# Minibinder designs for the archaeal nascent polypeptide-associated complex protein

The target is the nascent polypeptide-associated complex protein from Archaea.

Target sequence: MFPLSPRELRRQLRRLGISMNELSGVKSVVIDLGTEEIIITNPQVIVISGPGQQKIYQIVGTESKVPKEGVSEVKESITKVEFSEDDIKFVMEQGGVDRVTAIQALKEAGGDIAKALLIIEERKLGRS

Starting binder sequence: NNNGGPIITILPKDDPRIHELALLYNVAQYLKQKYSKSKKAVRMAKKIQRMAKKAQKKVKKLIKKLSKKVVNKMFTKSMTELMKLIEKIHKEFN

Structure prediction before any mutation:
Amino acid sequence: MFPLSPRELRRQLRRLGISMNELSGVKSVVIDLGTEEIIITNPQVIVISGPGQQKIYQIVGTESKVPKEGVSEVKESITKVEFSEDDIKFVMEQGGVDRVTAIQALKEAGGDIAKALLIIEERKLGRS
Amino acid sequence: NNNGGPIITILPKDDPRIHELALLYNVAQYLKQKYSKSKKAVRMAKKIQRMAKKAQKKVKKLIKKLSKKVVNKMFTKSMTELMKLIEKIHKEFN
């Protein structure tokens, strides 16, 4: 028996009390940042859950960062993605990269730390 | 009944095997929450997370080299090893 198929993996995890369910029909995920939003259209969403535990969502999709209604005029600086020094340090630490690499990944990720870390991981695998 | 805020991981579209390894990373995150009072369980779950990240890197590298047979073997080995450790945490701390 090969426990590597997605169905078999979910079955083995369920035996351990870990539920893993895909949410079907999700049209979008919106992260409201106040003056702008991050939108992921038609994502694959998997929820990891169990009794008495905080849910974990794995969302696969492409992010778009858009200004919210009434603030679109600041949209002209969308190529200049803002991120703080704390964001840079976090990406450096979690991604295992120097400052220059972290800044570049954050720029490419639109300031999204999670996406920046994924870009860094992807580049490390692609270099070897 | 407070949500306490869900943990959200956002991934770009990639090879499904990368998504599966990331899923086990998130399972380890769940185990860290569930067994947060045990330093040993947290340490073991952190090890699983490091191994899952390393496996993602290795699988991505092998995919780019178009080494299909090696990619599947490495992916299978990594998934089996990770699931074994997850099961160990469940047996020891459940």

All structures and binding effects here are computed, not measured, and may be mistaken.

## Design 1: Q33M

The swap Q33M, in the binder's first helix, leaves predicted binding about the same. Glutamine hydrogen-bonds to the backbone of target Q54, whereas methionine rests against target Q54 and I56. The new packing may make up for the lost bond. The starting binder remains the current lead.

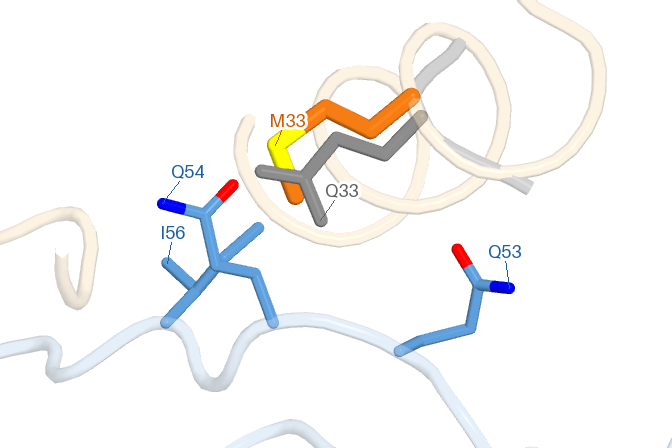
Q33M near target Q53, Q54 and I56, with the old side chain in gray, the new one in orange and target residues in blue. Each close-up shows one of several predicted models, with close polar atoms joined by dashes; the text counts only contacts that most of the models share.

## Design 2: K57L

K57L, in the binder's second helix, makes no real difference to predicted binding. Neither lysine nor leucine keeps a lasting contact with the target, so trading a charge for a hydrophobic group has little to act on. K57 stays.

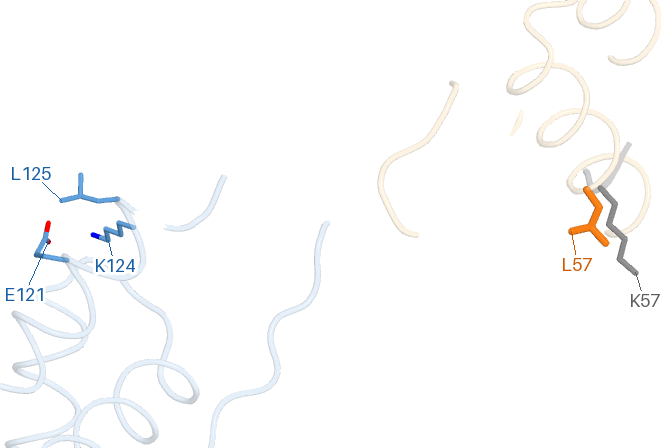
K57L with target E121, K124 and L125.

## Design 3: I8L

With I8L, the binder is about as likely to bind, by the model. On the binder's strand, isoleucine lies against target Y57 and I59, while leucine reaches only Y57. Binder I10 picks up target I59 and lets go of E63, which may balance the exchange. The swap is not kept.

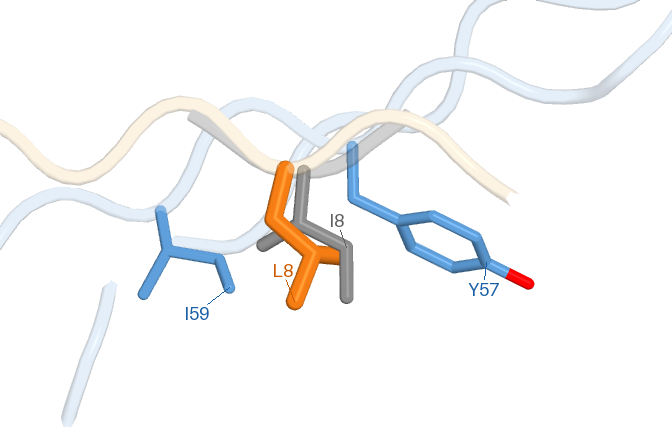
I8L with target Y57 and I59, the old binder superimposed on the new pose.

## Design 4: K60R

Predicted binding holds level with K60R. This swap preserves a positive charge on the binder's second helix, and neither side chain settles against the target. The current lead is unchanged.

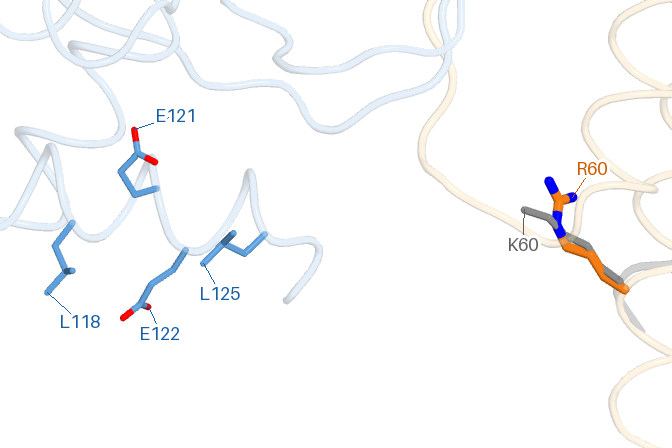
K60R with target L118, E121, E122 and L125.

## Design 5: K61N

K61N is predicted to neither boost nor diminish binding. The shorter, neutral asparagine, like the lysine it replaces, finds no stable partner on the target. This stretch of the binder's second helix seems to contribute little directly, and K61 is retained.

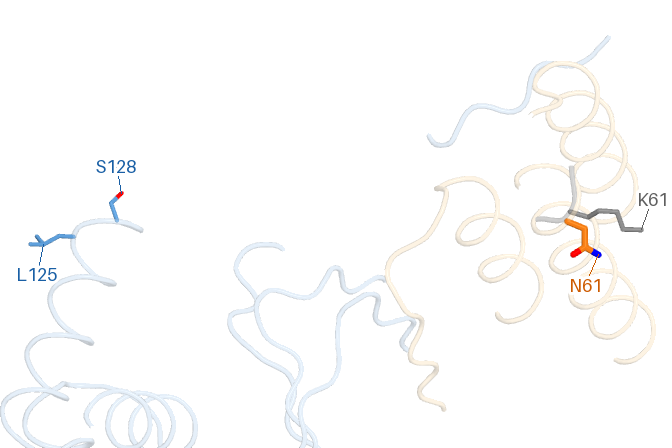
K61N with target L125 and S128.

## Design 6: A22M

A22M, in the binder's first helix, has no clear effect on predicted binding. Alanine only grazes target Q58, and methionine does no more despite its length. The extra bulk adds no packing, and the swap is dropped.

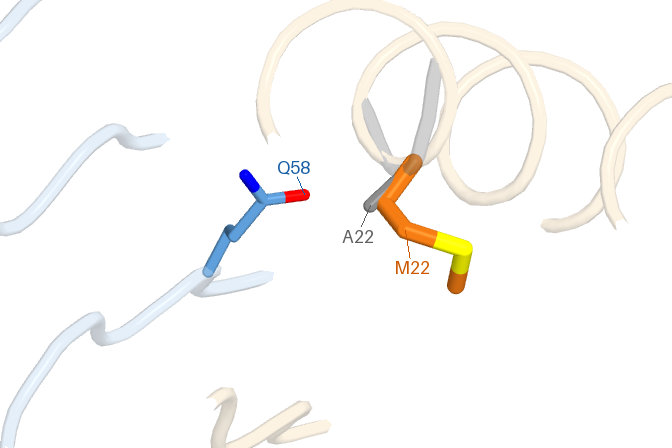
A22M with target Q58, the old binder superimposed on the new pose.

## Design 7: V71F

With V71F, in the third helix, the binder is more likely to bind, by the model. Neither valine nor phenylalanine makes sustained contact with the target. Elsewhere, binder I10 gains target I59 and binder L24 gains target L13, while binder L23 loses target I46.

The larger ring might alter how the binder's helices sit together, but the contacts do not establish a cause. This design becomes the current lead.

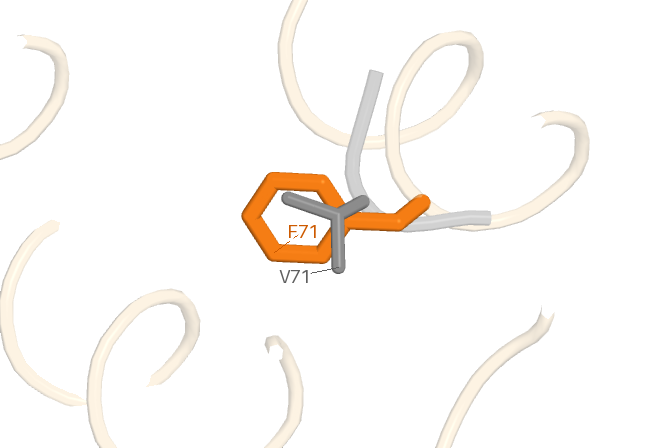
V71F, with no target residue near enough to be drawn.

## Design 8: A22S

Adding A22S leaves predicted binding level with the current lead. Serine's hydroxyl allows a hydrogen bond to target Q58, which alanine merely brushes, and binder L23 regains target I46. Because Q58 already has hydrogen-bond partners on the binder, another may be worth little. A22 stays.

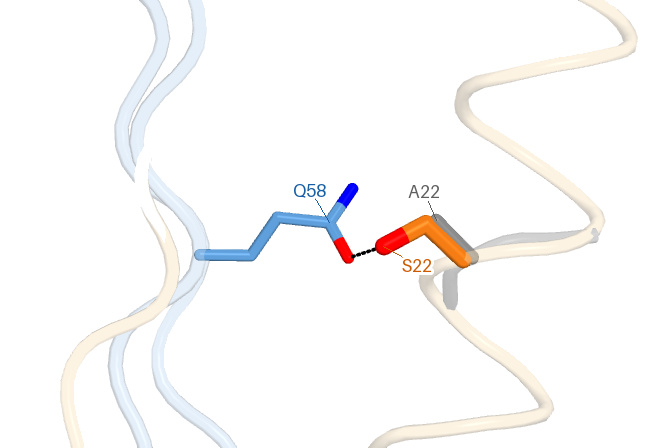
A22S with target Q58.

## Design 9: Q33M

On the V71F background, Q33M yields much the same predicted binding. Methionine again replaces the hydrogen bond to the target's Q54 backbone with packing against Q54 and I56. Binder L23 recovers target I46, while binder L24 parts from target L13. The swap is not adopted.

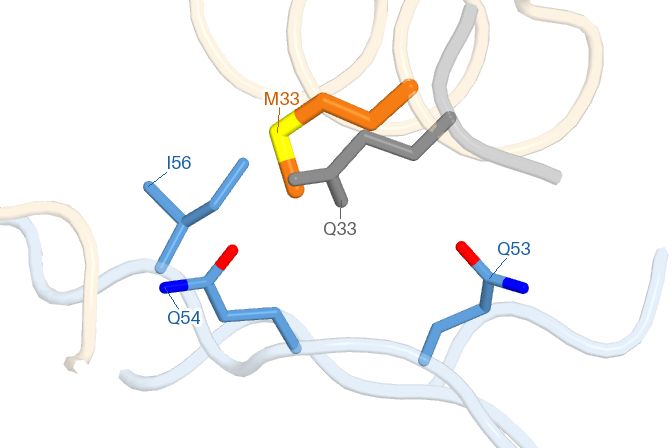
Q33M with target Q53, Q54 and I56.

## Design 10: M83F

M83F, in the binder's third helix, leaves the likelihood of binding about where it was, by the model. Methionine touches target L9 and L13. Phenylalanine gives up L9 and spreads across target F2, Q12, L13 and L16, while binder L24 loses target L13. The ring fits this largely hydrophobic patch without a predicted benefit, so M83 stays.

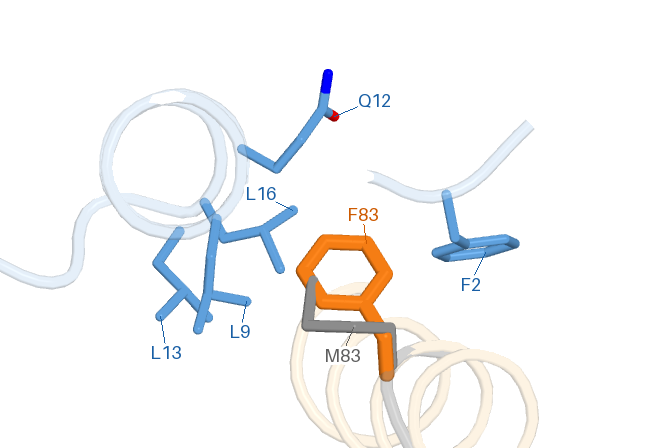
M83F with target F2, L9, Q12, L13 and L16.

## Design 11: V27L

V27L, in the binder's first helix, is predicted to diminish binding. Valine sits against target L13, and leucine extends to target I18 as well. Binder L23 regains target I46, but binder L24 loses target L13 and binder M79 loses target L9.

One reading is that the longer side chain crowds the spot and disturbs the fit against the target's helix, even as it touches more residues itself. The current lead keeps V27.

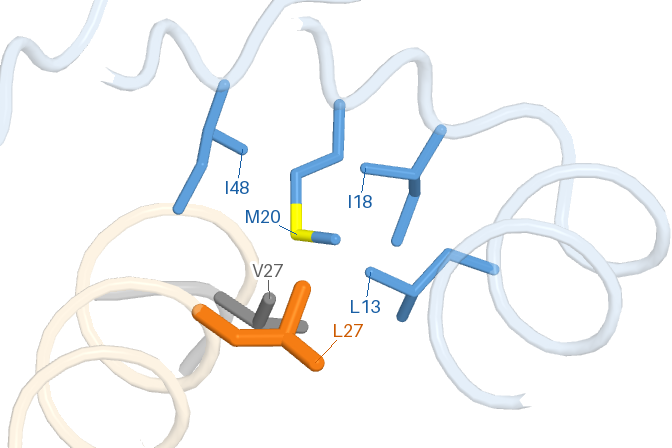
V27L with target L13, I18, M20 and I48.

## Design 12: I7E

Predicted binding is essentially unchanged by I7E, on the binder's strand. Glutamate preserves the backbone hydrogen bonds to target K55 and Y57 and the packing on I56, but lacks isoleucine's contact with target Q54. Binder I10 and L24 also lose target I59 and L13, respectively. The charge is probably tolerated because strand pairing runs through the backbone. I7 is retained.

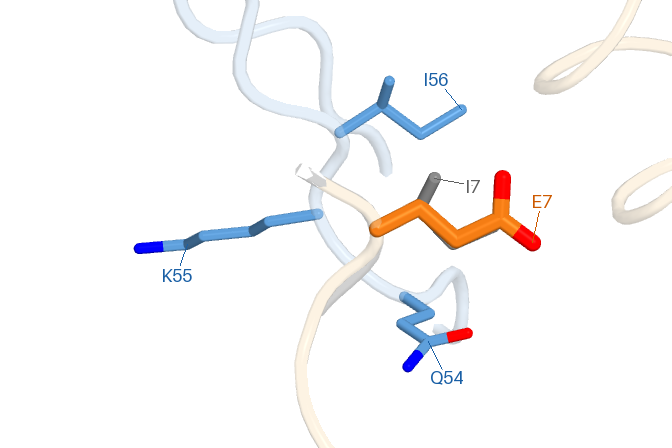
I7E with target Q54, K55 and I56.

## Design 13: T76Y

T76Y, in the binder's third helix, makes binding neither more nor less likely, by the model. Threonine leans on target L4, whereas tyrosine meets target P3. Binder L24 loses target L13 and binder M79 loses target L9. Those same losses accompany V27L, so they alone are unlikely to explain its weaker prediction. T76 stays.

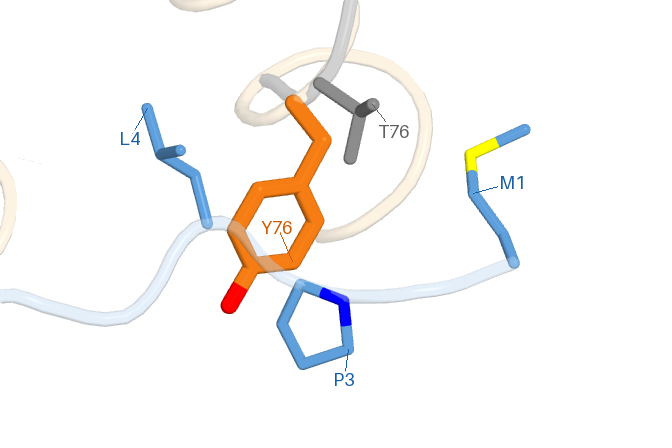
T76Y with target M1, P3 and L4.

## Design 14: T9A

With T9A, predicted binding stays close to that of the current lead. Alanine makes the same backbone hydrogen bonds to target Y57 and I59 as threonine, although binder I8 slips off target Y57 and binder L24 off target L13. As at binder position 7, the strand's backbone seems to matter more than its side chain. The swap is not carried forward.

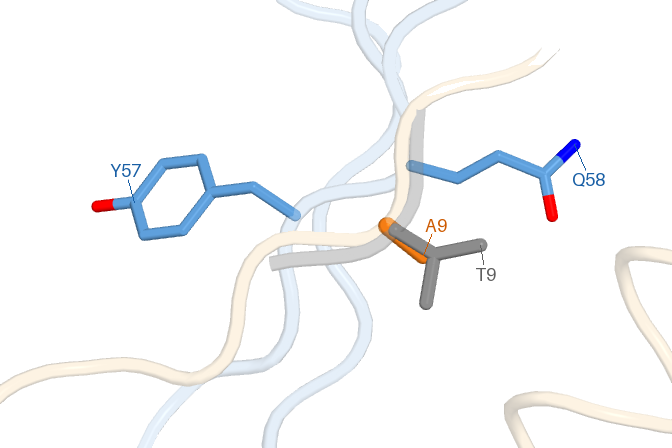
T9A with target Y57 and Q58.

## Design 15: E20K

E20K, in the binder's first helix, is predicted to boost binding. Glutamate lies against target P6 and L9. Lysine keeps P6, releases L9 and hydrogen-bonds to the backbone of target L4. Meanwhile, binder I10 loses target I59, and binder L24 loses target L9 and L13.

Lysine's amino group can donate a hydrogen bond to a backbone carbonyl, which a charged glutamate cannot. Securing the target's N-terminal loop in this way may outweigh the lost packing. The current lead is now V71F+E20K.

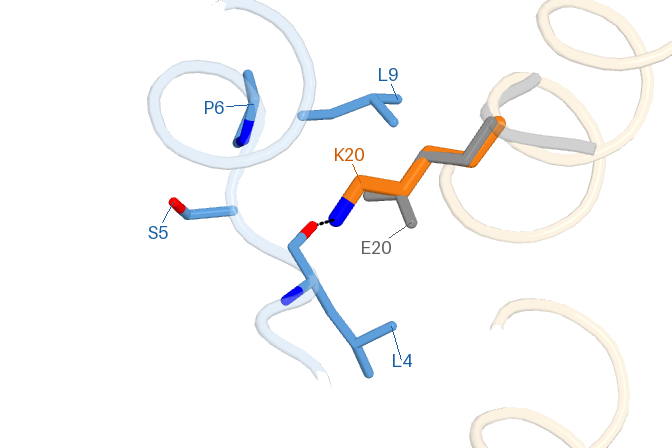
E20K with target L4, S5, P6 and L9.

## Design 16: N26Y

With N26Y, in the binder's first helix, predicted binding is far weaker. Asparagine both rests on target I56 and hydrogen-bonds to target Q58, whereas tyrosine keeps only the I56 contact. Binder L23 also loses its packing and backbone hydrogen bond with Q58, and binder Q33 loses its bond to the target's Q54 backbone.

Binder T9 gains target Q58 and binder I10 gains target I59, apparently without compensating. The bulky ring probably breaks up a polar network that holds the helix against the target's strand. N26 stays.

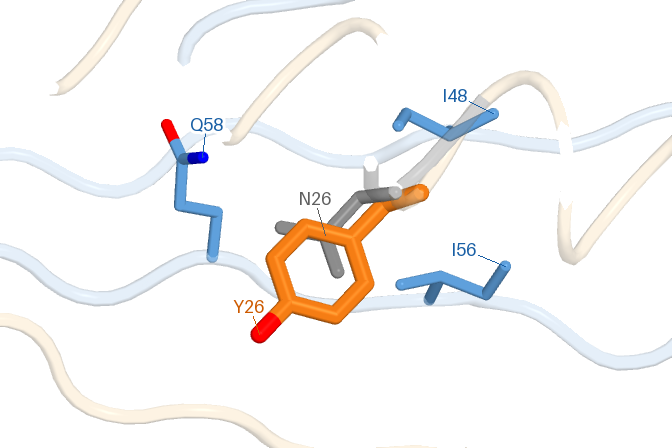
N26Y with target I48, I56 and Q58.

## Design 17: M83F

Applied to V71F+E20K, M83F gives similar predicted binding. This time phenylalanine retains methionine's contacts with target L9 and L13 while adding target F2, Q12 and L16. Even with nothing given up, broader coverage brings no predicted gain, suggesting that methionine already serves this patch adequately. The swap is set aside.

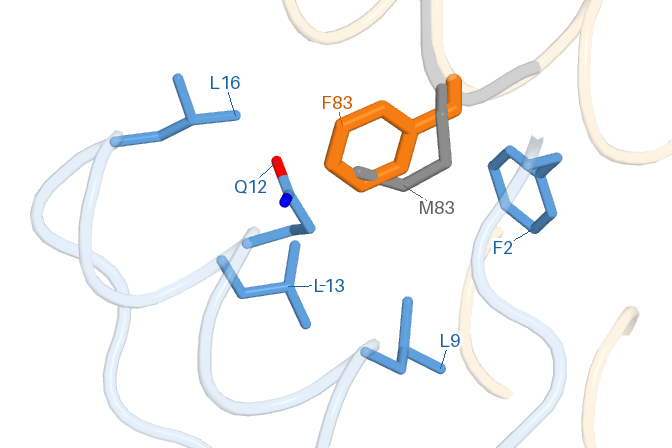
M83F with target F2, L9, Q12, L13 and L16.

## Design 18: Y30F

Y30F, in the binder's first helix, leaves predicted binding essentially as it is. Both rings nestle against target I18, I48, S49, G50 and Q53. The ring therefore appears to do the work, with little help from tyrosine's hydroxyl. The current lead keeps Y30.

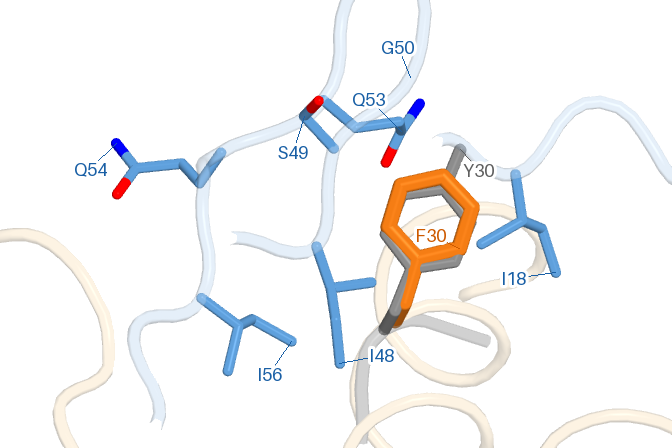
Y30F with target I18, I48, S49, G50, Q53, Q54 and I56.

## Design 19: Q33M

With Q33M added to V71F+E20K, the binder is about equally likely to bind, by the model. Methionine forfeits the hydrogen bond to the target's Q54 backbone and now touches only target I56. Across the backgrounds tried, polar and hydrophobic contact seem interchangeable here. Q33 stays.

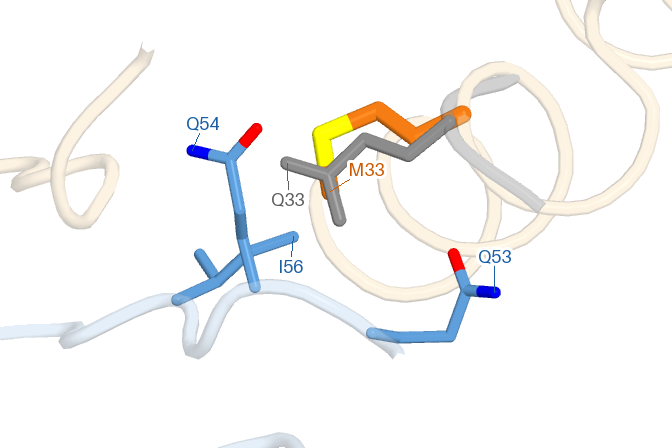
Q33M with target Q53, Q54 and I56.

## Final design: V71F+E20K

The best design overall carries V71F+E20K. Its predicted binding is stronger than the starting binder's, and its interface is modelled with confidence.

Final binder sequence: NNNGGPIITILPKDDPRIHKLALLYNVAQYLKQKYSKSKKAVRMAKKIQRMAKKAQKKVKKLIKKLSKKVFNKMFTKSMTELMKLIEKIHKEFN

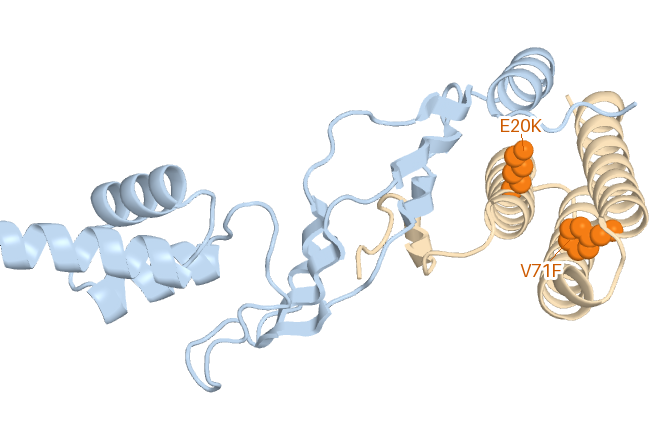
The whole final complex, with the target in pale blue, the binder in pale orange and side chains that differ from the start as orange spheres.

## What this target wants from a binder

The predictions favor a binder strand whose positions 7, 9 and 11 pair through the backbone with target K55, Y57, I59 and G61. Position 7 tolerates glutamate and position 9 alanine, while hydrophobic binder I8, I10 and L11 supply packing.

On the binder's first helix, they favor a compact polar residue at 26. N26 joins the backbones of binder H19 and L23 in hydrogen-bonding to target Q58. Position 20 does better with lysine, which reaches the target's L4 backbone, than with glutamate. Position 27 suits a small hydrophobic residue such as valine against target L13, and either tyrosine or phenylalanine at 30 covers the surface around target I18 and I48. Position 33 accepts glutamine or methionine.

On the third helix, binder M79 and M83 cover target L4, L9 and L13, with phenylalanine equally acceptable at 83. Binder E87 and H90, both untested, meet target L16. Phenylalanine is favored over valine at 71, though it has no lasting target contact and the reason is unclear.

The changes to avoid, by the model, are tyrosine at binder position 26 above all, and leucine at 27. Extra contacts alone are a poor guide: those added at 22 and 83 leave predicted binding level, as do the swaps at 57, 60 and 61, which gain no hold on the target.